Antibody Fv mutants against a putative zinc-finger protein

The target is a putative zinc-finger domain-containing protein from Pseudomonadota.

Target sequence: MMNCEQATQLLSVGMERKLKLKEQAELKMHLLICSGCRQFAQQVQQLRTIIRATKDSSDKPEEKK

Starting Fv, with VH and VL each numbered sequentially: VH: QVQLVQSGAEVKKPGASVKVSCKGSGYDFEDFFVHWVRQAPGQRLEWIGEIAAEYDFKKYNQKFKGRVTLTVDISASTAYMELSSLRSEDTAVYYCARLIEGFFYVEGDDIWGQGTLVTVSS VL: DVVMTQSPLSLPVTPGEPASISCRSSQSLLESNGLSTLNWYLQKPGQSPQLLIYGISNRASGVPDRFSGSGSGTDFTLKISRVEAEDVGVYYCMQASIFSITFGQGTKVEIK

Co-folded model of the target and the binder:
Amino acid sequence: MMNCEQATQLLSVGMERKLKLKEQAELKMHLLICSGCRQFAQQVQQLRTIIRATKDSSDKPEEKK
Amino acid sequence: QVQLVQSGAEVKKPGASVKVSCKGSGYDFEDFFVHWVRQAPGQRLEWIGEIAAEYDFKKYNQKFKGRVTLTVDISASTAYMELSSLRSEDTAVYYCARLIEGFFYVEGDDIWGQGTLVTVSS
Amino acid sequence: DVVMTQSPLSLPVTPGEPASISCRSSQSLLESNGLSTLNWYLQKPGQSPQLLIYGISNRASGVPDRFSGSGSGTDFTLKISRVEAEDVGVYYCMQASIFSITFGQGTKVEIK
């Protein structure tokens, strides 16, 4: 069973590449029971939105965190 | 071309079971969740559950607890939904779909099957 | 479960005029710890649902610019800037989370 470190690492990796179905399924199972990792996922989602917005307004990628 | 093609209409009596098939083509079927949704006449769409094609992940709407079984035959690129102990209120069009959902996946478009009418009458 | 409530349930329109459909969730989708999203669908007569808007405001591929989505928290809106004859059908909002997927009652749009 995926632990919190594995889940948060996989959420971060998902910013860089498409997750495989197995990874998505295991992560979904973890997030069903872990509110702390759900909160982290929300933070990752917000960061992804910010990064995409800055790329669209300039040709320079902006790295944060 | 990317599509989901479902089995044909069924007429069943109360207490029977039905198994609807959903064949995917034009994409890597094993890389996506398959969702099942139904729509009774004049009613809203109702989510039944989801299954990962290659992984033992299944999630069901609790309303159907104990009556629905989702399976996948990866070699045939086909998902199945079996609903048992049928009642007249199970009369509906049943859809399979690949949905854009949640945080983790925003690739491609939604794909919906054409629907399968299941009629339950005595 | 998150309950989605649409209004109006019936919306007769005149071609060329704007239309607006409201969707309200029983829980905030921004503060949900289920990582919720909000999509809009059109089901034309005799057809399967078609995705129009995903993630509140993103148009799906091939969807005309006259469709736009907005909202936050519990209140969401689909707007059609100029209704066309091919826009008739039933519109559904949908919330999706890791816990469940639920749909609104539908809004039937028809030419008057």
């Amino acid at each position: 069973m995926m632990n919190c470190e594995q889940a948060t690492q996989l959420l971060s990796v998902g910013m860089e590449r498409k997750l495989k179905l197995k990874e998505q399924a295991e992560l979904k199972m973890h997030l069903l029971i872990c509110s702390g990792c759900r909160q982290f996922a929300q933070q990752v989602q917000q960061l992804r939105t910010i990064i995409r917005a800055t790329k669209d307004s300039s040709d320079k990628p902006e790295e944060k965190k | 071309q990317v599509q989901l093609v479902q089995s044909g209409a069924e007429v069943k009596k109360p207490g029977a079971s039905v198994k609807v098939s959903c064949k995917g083509s034009g994409y890597d079927f094993e890389d996506f969740f398959v969702h099942w949704v139904r729509q009774a006449p004049g009613q809203r769409l109702e989510w039944i559950g989801e299954i990962a094609a290659e992984y033992d992940f299944k999630k069901y709407n609790q309303k159907f607890k104990g009556r629905v079984t989702l399976t996948v035959d990866i070699s045939a690129s086909t998902a199945y939904m079996e609903l048992s102990s049928l009642r007249s209120e199970d009369t509906a069009v049943y859809y399979c779909a690949r949905l854009i959902e949640g945080f983790f996946y925003v690739e491609g478009d939604d794909i919906w099957g054409q629907g399968t009418l299941v009629t339950v009458s005595s | 479960d998150v309950v989605m409530t649409q209004s109006p349930l019936s919306l007769p329109v005149t071609p060329g005029e704007p239309a607006s459909i409201s969707c309200r969730s029983s829980q905030s989708l921004l503060e949900s710890n289920g990582l919720s999203t909000l999509n809009w669908y059109l089901q034309k007569p005799g057809q399967s649902p078609q995705l129009l808007i995903y993630g509140i405001s993103n148009r799906a591929s091939g969807v005309p610019d006259r469709f736009s989505g907005s909202g936050s928290g519990t209140d969401f809106t689909l707007k059609i800037s100029r209704v066309e004859a091919e826009d008739v059908g039933v519109y559904y909002c949908m919330q999706a989370s890791i816990f469940s997927i639920t749909f609104g009652q539908g809004t039937k749009v028809e030419i008057k």

All structures here, and every gain, loss or lack of change in binding, are computed rather than measured.

1. Q: What's the verdict on VH F57V, in CDR-H2? A: Unfavourable, with weaker predicted binding. The phenylalanine rests against target A25, K28 and M29, along a helix. Valine keeps A25 and M29 but no longer reaches K28, while VH F33 loses target Q24 and VH Y55 loses target A25. The short, branched side chain probably covers this surface too thinly. The starting design remains the incumbent.

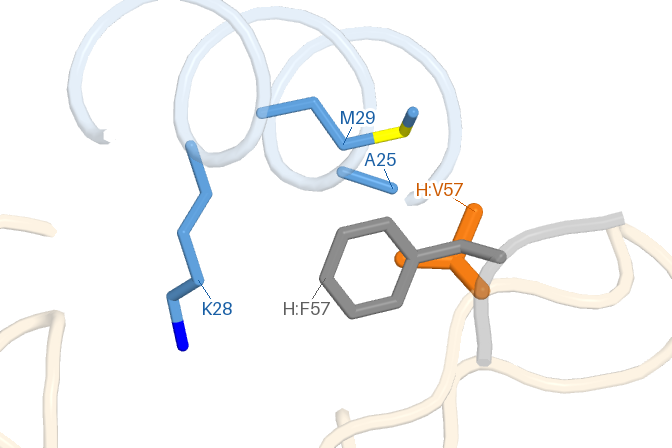
VH F57V beside target A25, K28 and M29, with the old side chain gray, the new one orange and target residues blue. Dashes in these pictures mark polar contacts in a single prediction; some don't hold up in repeat predictions, and the text doesn't count them.

2. Q: Is the VH E101D mutant, in CDR-H3, worth pursuing for binding? A: Not for binding, which is predicted to be unchanged. Glutamate forms a salt bridge with target K28, whereas the shorter aspartate only grazes target Q24. The contacts do not explain why losing the bridge costs so little. The incumbent keeps VH E101.

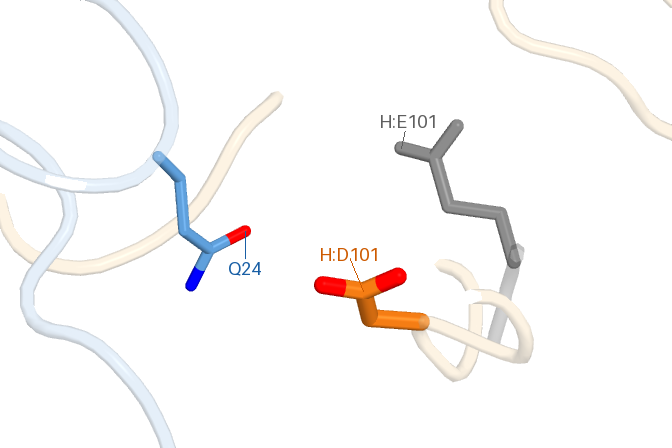
VH E101D near target Q24, with the old binder laid onto the new pose.

3. Q: Relative to the incumbent, is VH F57R a tighter or a looser binder? A: Looser, by prediction. Like valine, arginine touches target A25 and M29 but misses K28. Length alone therefore seems insufficient, and a positive charge may sit poorly near that lysine. VH F57 stays.

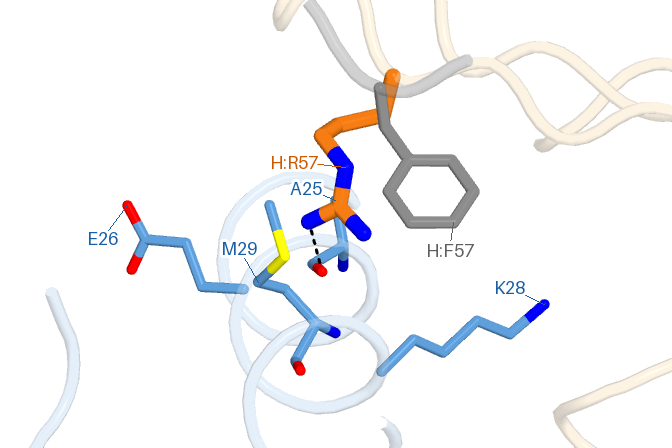
VH F57R with target A25, E26, K28 and M29.

4. Q: What's the verdict on VL L35P, in CDR-L1? A: Favourable: predicted binding improves. Leucine lies against target A41 and Q42. Proline keeps A41 and exchanges Q42 for Q45, and the backbone of neighbouring VL S36 gains a hydrogen bond to target Q45. Proline restricts the backbone, so in this setting it may help seat the loop against the helix. This mutant becomes the incumbent.

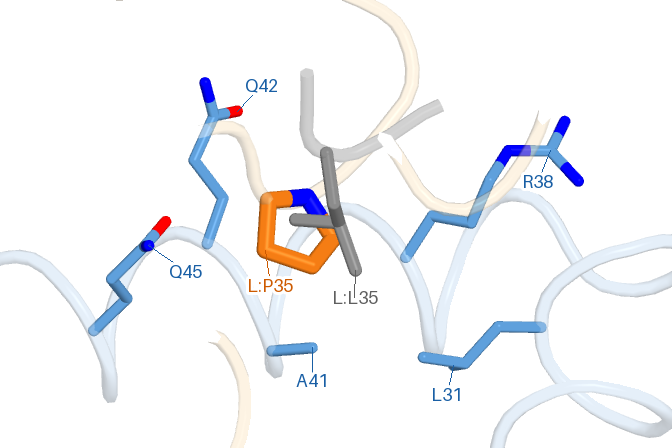
VL L35P with target L31, R38, A41, Q42 and Q45.

5. Q: Is VL E31D, in CDR-L1, worth pursuing? A: Not for binding; the computed result is about the same. Glutamate only brushes target Q42, and aspartate makes no lasting contact. An acid at the fringe of the interface apparently has little to lose by shortening. The mutation is set aside.

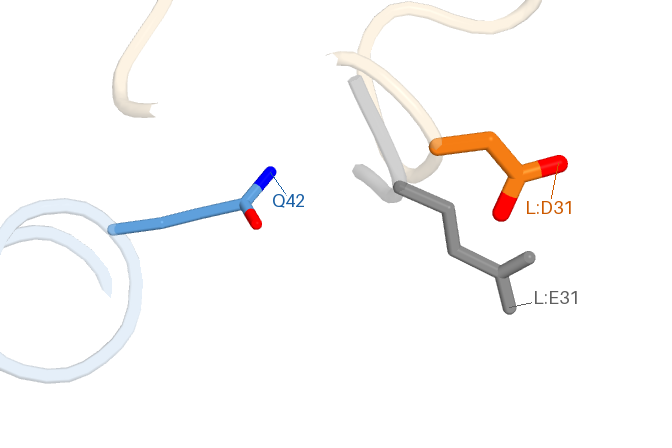
VL E31D near target Q42.

6. Q: Does VL I98Y, in CDR-L3, bind more tightly or more loosely than the incumbent? A: Far more loosely, in the prediction. Isoleucine nestles against target L31, L32 and R38. Tyrosine touches K28 and L31, giving up L32 and R38. The effect reaches the other chain, where VH F104 loses target Q24, K28 and L31. The bulky ring probably fits badly in a space suited to a compact aliphatic group and disturbs CDR-H3. VL I98 stays.

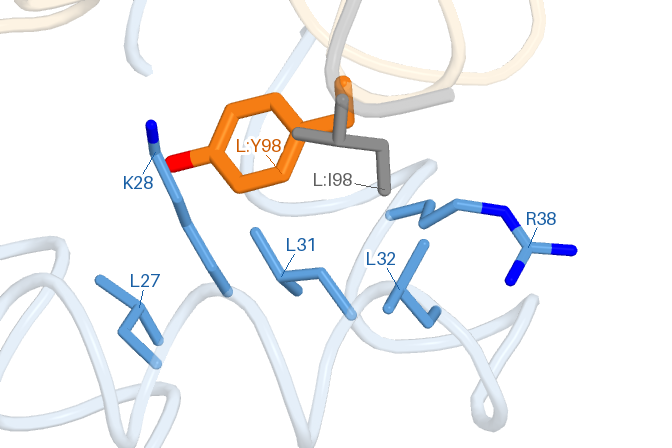
VL I98Y with target L27, K28, L31, L32 and R38.

7. Q: What's the verdict on VH A52F, in CDR-H2? A: Favourable, with stronger modelled binding. Alanine touches target L21, while phenylalanine lies on A25 and M29. The surroundings rearrange: VH D31 gains a salt bridge with target K22 and VH F32 meets target L21, while VH F33 releases target L21 and Q24 and VH Y55 releases target K22. The benefit could come from this reseating rather than from the ring's own contacts. The mutation joins VL L35P in the incumbent.

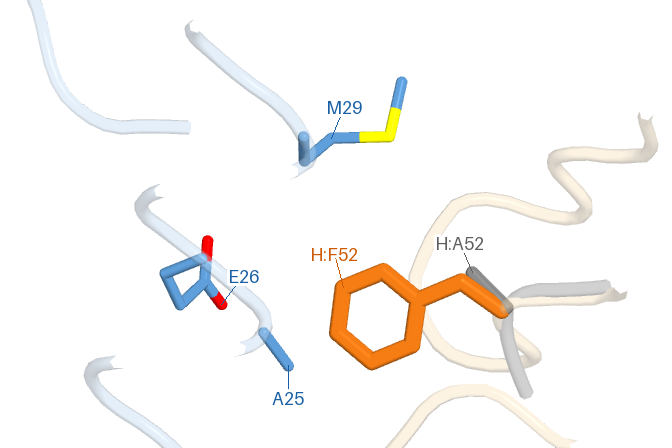
VH A52F with target A25, E26 and M29, the old binder laid onto the new pose.

8. Q: Is VH F52N worth pursuing for binding? A: It offers no gain, as predicted binding holds level. Asparagine leaves target A25 and only skims M29, which suggests that the ring's packing is dispensable. VH Y55 loses its hydrogen bond to target E26, but VH E54 also stops crowding that like-charged residue, so these effects may cancel. The incumbent keeps VH F52.

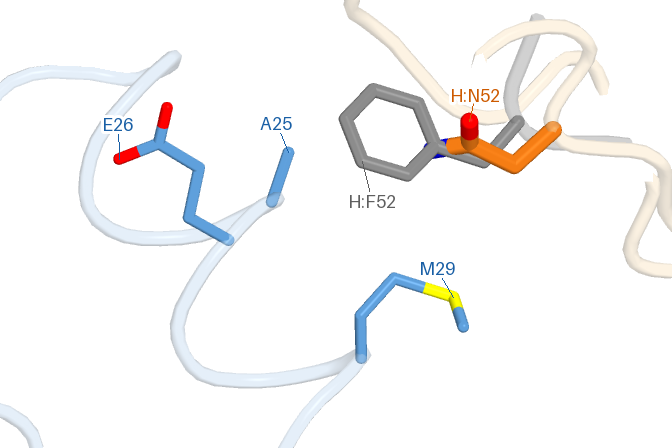
VH F52N with target A25, E26 and M29.

9. Q: Against the incumbent, is VH Y55W, in CDR-H2, tighter or looser? A: Neither; predicted affinity is about equal. Tyrosine contacts target M1, E26 and M29, hydrogen bonding to E26 and to the M1 backbone. Tryptophan retains only the packing against M1 and M29. Its broader ring may make up for the missing polar contacts, or they may contribute little. VH Y55 stays.

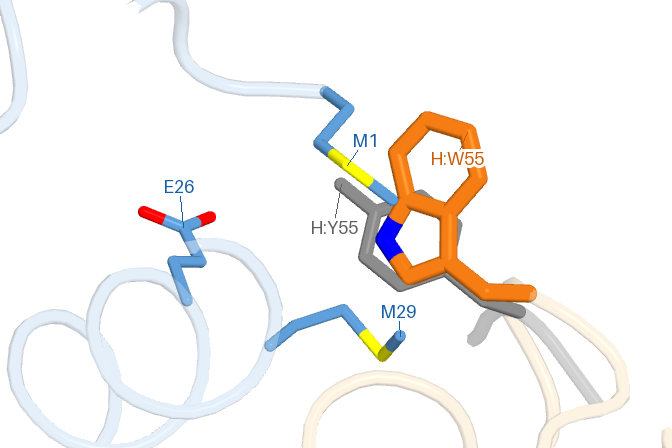
VH Y55W with target M1, E26 and M29.

10. Q: What's the verdict on VH E50D, in CDR-H2? A: Neutral. Computed binding is unchanged. Either acid forms the salt bridge with target K28. VL I98 gains contact with target K28 and VH K59 with target L32, but VH K59 also brings its positive charge close to target K28, perhaps offsetting the added packing. The incumbent keeps VH E50.

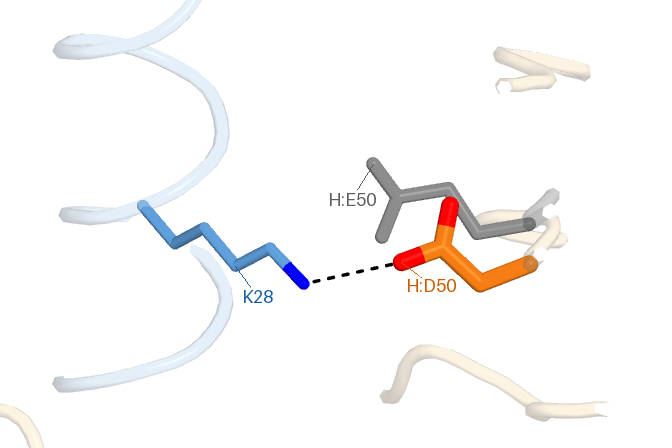
VH E50D beside target K28.

11. Q: Is the VL P35M mutant worth pursuing? A: Not for binding, which is expected to stay much the same. In the incumbent, proline now touches target L31 and A41. Methionine keeps both and adds Q42. However, the backbones of VL L30 and G34 lose hydrogen bonds to target Q42, and VL N33 loses its bond to target R38. Extra packing plausibly balances the lost polar contacts. Proline is retained.

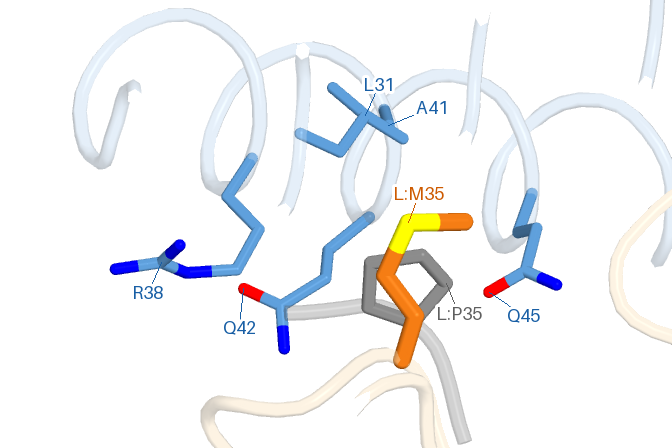
VL P35M with target L31, R38, A41, Q42 and Q45.

12. Q: Is VH Y105E, in CDR-H3, a tighter or a looser binder than the incumbent? A: Tighter, as modelled. Tyrosine leans on target K18 and R48. Glutamate gives up R48, keeps K18 and the backbone hydrogen bond with target L19, and forms a salt bridge with target R52. An acid likely suits these basic surroundings better. The loop also adjusts: VH L99 and G102 replace VH I100 in backbone bonding to target Q24, VH F103 reaches target V44, and VH F104 leaves target Q24 and L27. The mutation is carried forward.

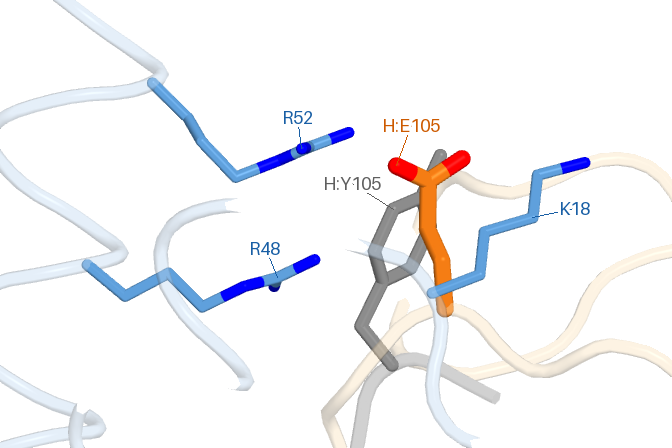
VH Y105E with target K18, R48 and R52.

13. Q: What's the verdict on VH Y55L? A: Unfavourable: predicted binding weakens. Leucine still touches target M1 and M29 but lacks tyrosine's hydrogen bonds and its contact with target E26. VH F52 also slips off target A25, and CDR-H3 contacts shift. Tryptophan gives up the same bonds without penalty, so the missing aromatic surface is the likelier cause. The incumbent stands.

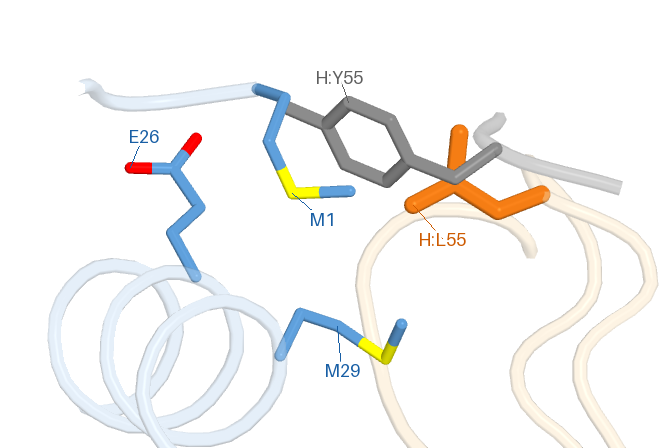
VH Y55L with target M1, E26 and M29.

14. Q: Is VL P35L, a return to the starting residue, worth pursuing? A: Not for binding; the prediction is essentially unchanged. Leucine keeps target L31 and A41 and adds Q42, while backbone hydrogen bonds from VL G34 to target Q42 and from VL L30 to target Q46 disappear. The trade resembles methionine's. Proline's earlier advantage thus seems to depend on the rest of the interface, which now includes VH A52F + VH Y105E. VL P35 stays.

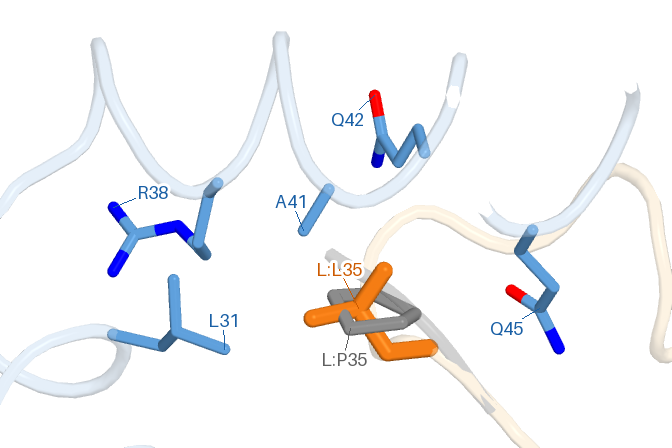
VL P35L with target L31, R38, A41, Q42 and Q45.

15. Q: Does VL S36D, in CDR-L1, make a tighter or a looser binder? A: Neither; computed affinity roughly matches the incumbent's. Both residues hydrogen bond to target Q45 through the backbone, which may explain why the side chain matters little. VL L30 loses contact with target Q45 and VL G34 its bond to target Q42, at no evident cost. Serine is kept.

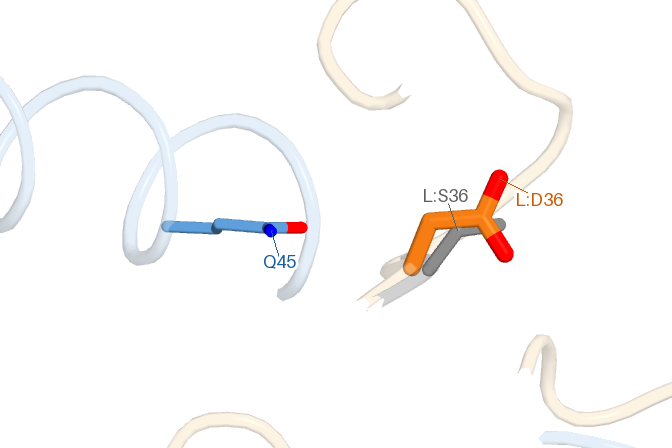
VL S36D beside target Q45.

16. Q: What's the verdict on VH F57M? A: Neutral, with similar predicted binding. Phenylalanine by now sits against target M29 and L32. Methionine holds only M29, and VH E105 loses contact with target K18. A long, flexible hydrophobic chain may replace the ring better than valine or arginine, although those mutants have a different background. The incumbent keeps VH F57.

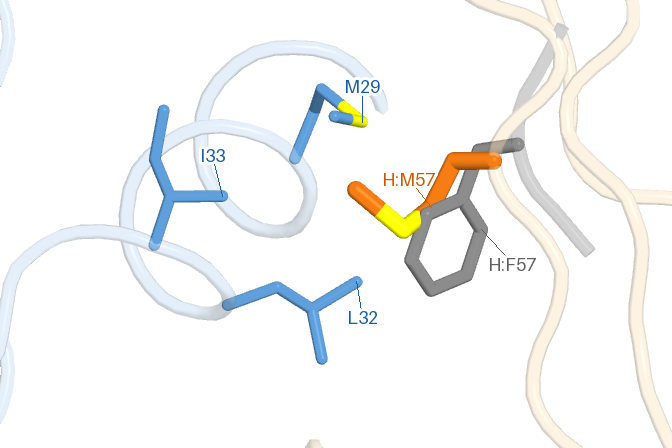
VH F57M with target M29, L32 and I33.

17. Q: Is VH F32W, in CDR-H1, worth pursuing for binding? A: No, it is predicted to bind worse. Phenylalanine covers target L21 and K22, whereas tryptophan finds no stable contact. CDR-H3 shifts too: VH I100 replaces VH L99 and G102 in bonding to target Q24, and VH F103 moves from target V44 to K28. The larger ring probably cannot occupy the same site. VH F32 stays.

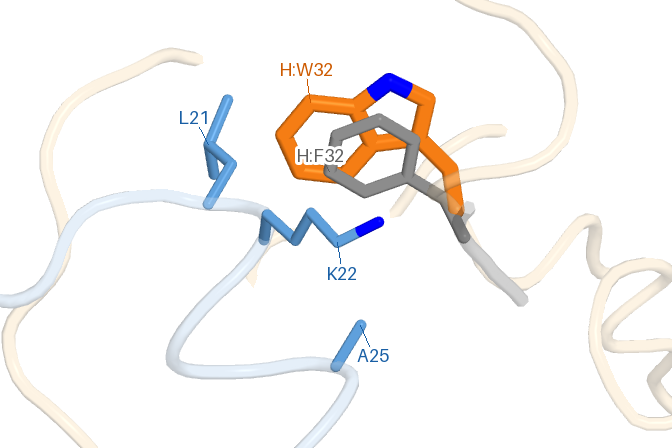
VH F32W with target L21, K22 and A25.

The best design of the series is VL L35P + VH A52F + VH Y105E. It is predicted to bind far better than the start, with a confidently modelled interface.

Its sequence: VH: QVQLVQSGAEVKKPGASVKVSCKGSGYDFEDFFVHWVRQAPGQRLEWIGEIFAEYDFKKYNQKFKGRVTLTVDISASTAYMELSSLRSEDTAVYYCARLIEGFFEVEGDDIWGQGTLVTVSS VL: DVVMTQSPLSLPVTPGEPASISCRSSQSLLESNGPSTLNWYLQKPGQSPQLLIYGISNRASGVPDRFSGSGSGTDFTLKISRVEAEDVGVYYCMQASIFSITFGQGTKVEIK

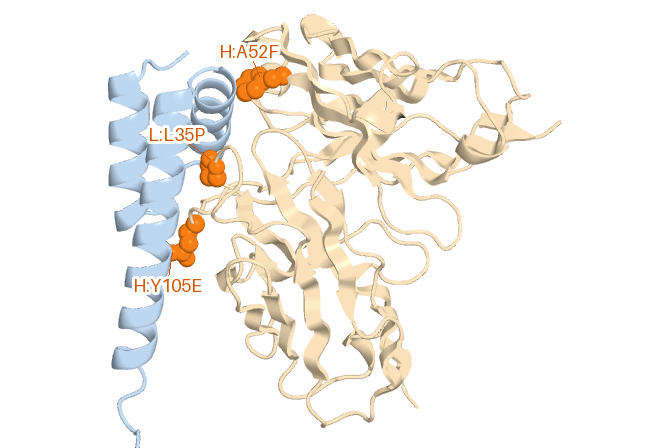
The whole final complex, with the target pale blue, the binder pale orange and side chains that differ from the start as orange spheres.

Against this target, the predictions favour well-fitted hydrophobic side chains along the helix from target L21 to L32. That means phenylalanine at VH 32, an aromatic ring at VH 55, phenylalanine or methionine at VH 57, and compact isoleucine at VL 98. At VH 52, phenylalanine outranks alanine, though asparagine does about as well as phenylalanine.

They also favour acids facing the target's basic residues, most clearly VH E105 opposite target R52. VH D31 pairs with target K22, and VH E50 and E101 with target K28; either of these last two tolerates aspartate. CDR-H3 holds target L19 and Q24, and CDR-L1 holds target Q42, Q45 and Q46, largely through backbone hydrogen bonds. Proline suits VL 35, with methionine and leucine comparable in later backgrounds.

The predictions argue against valine or arginine at VH 57, leucine at VH 55, and oversized rings at sites already well filled: tryptophan at VH 32 and, above all, tyrosine at VL 98.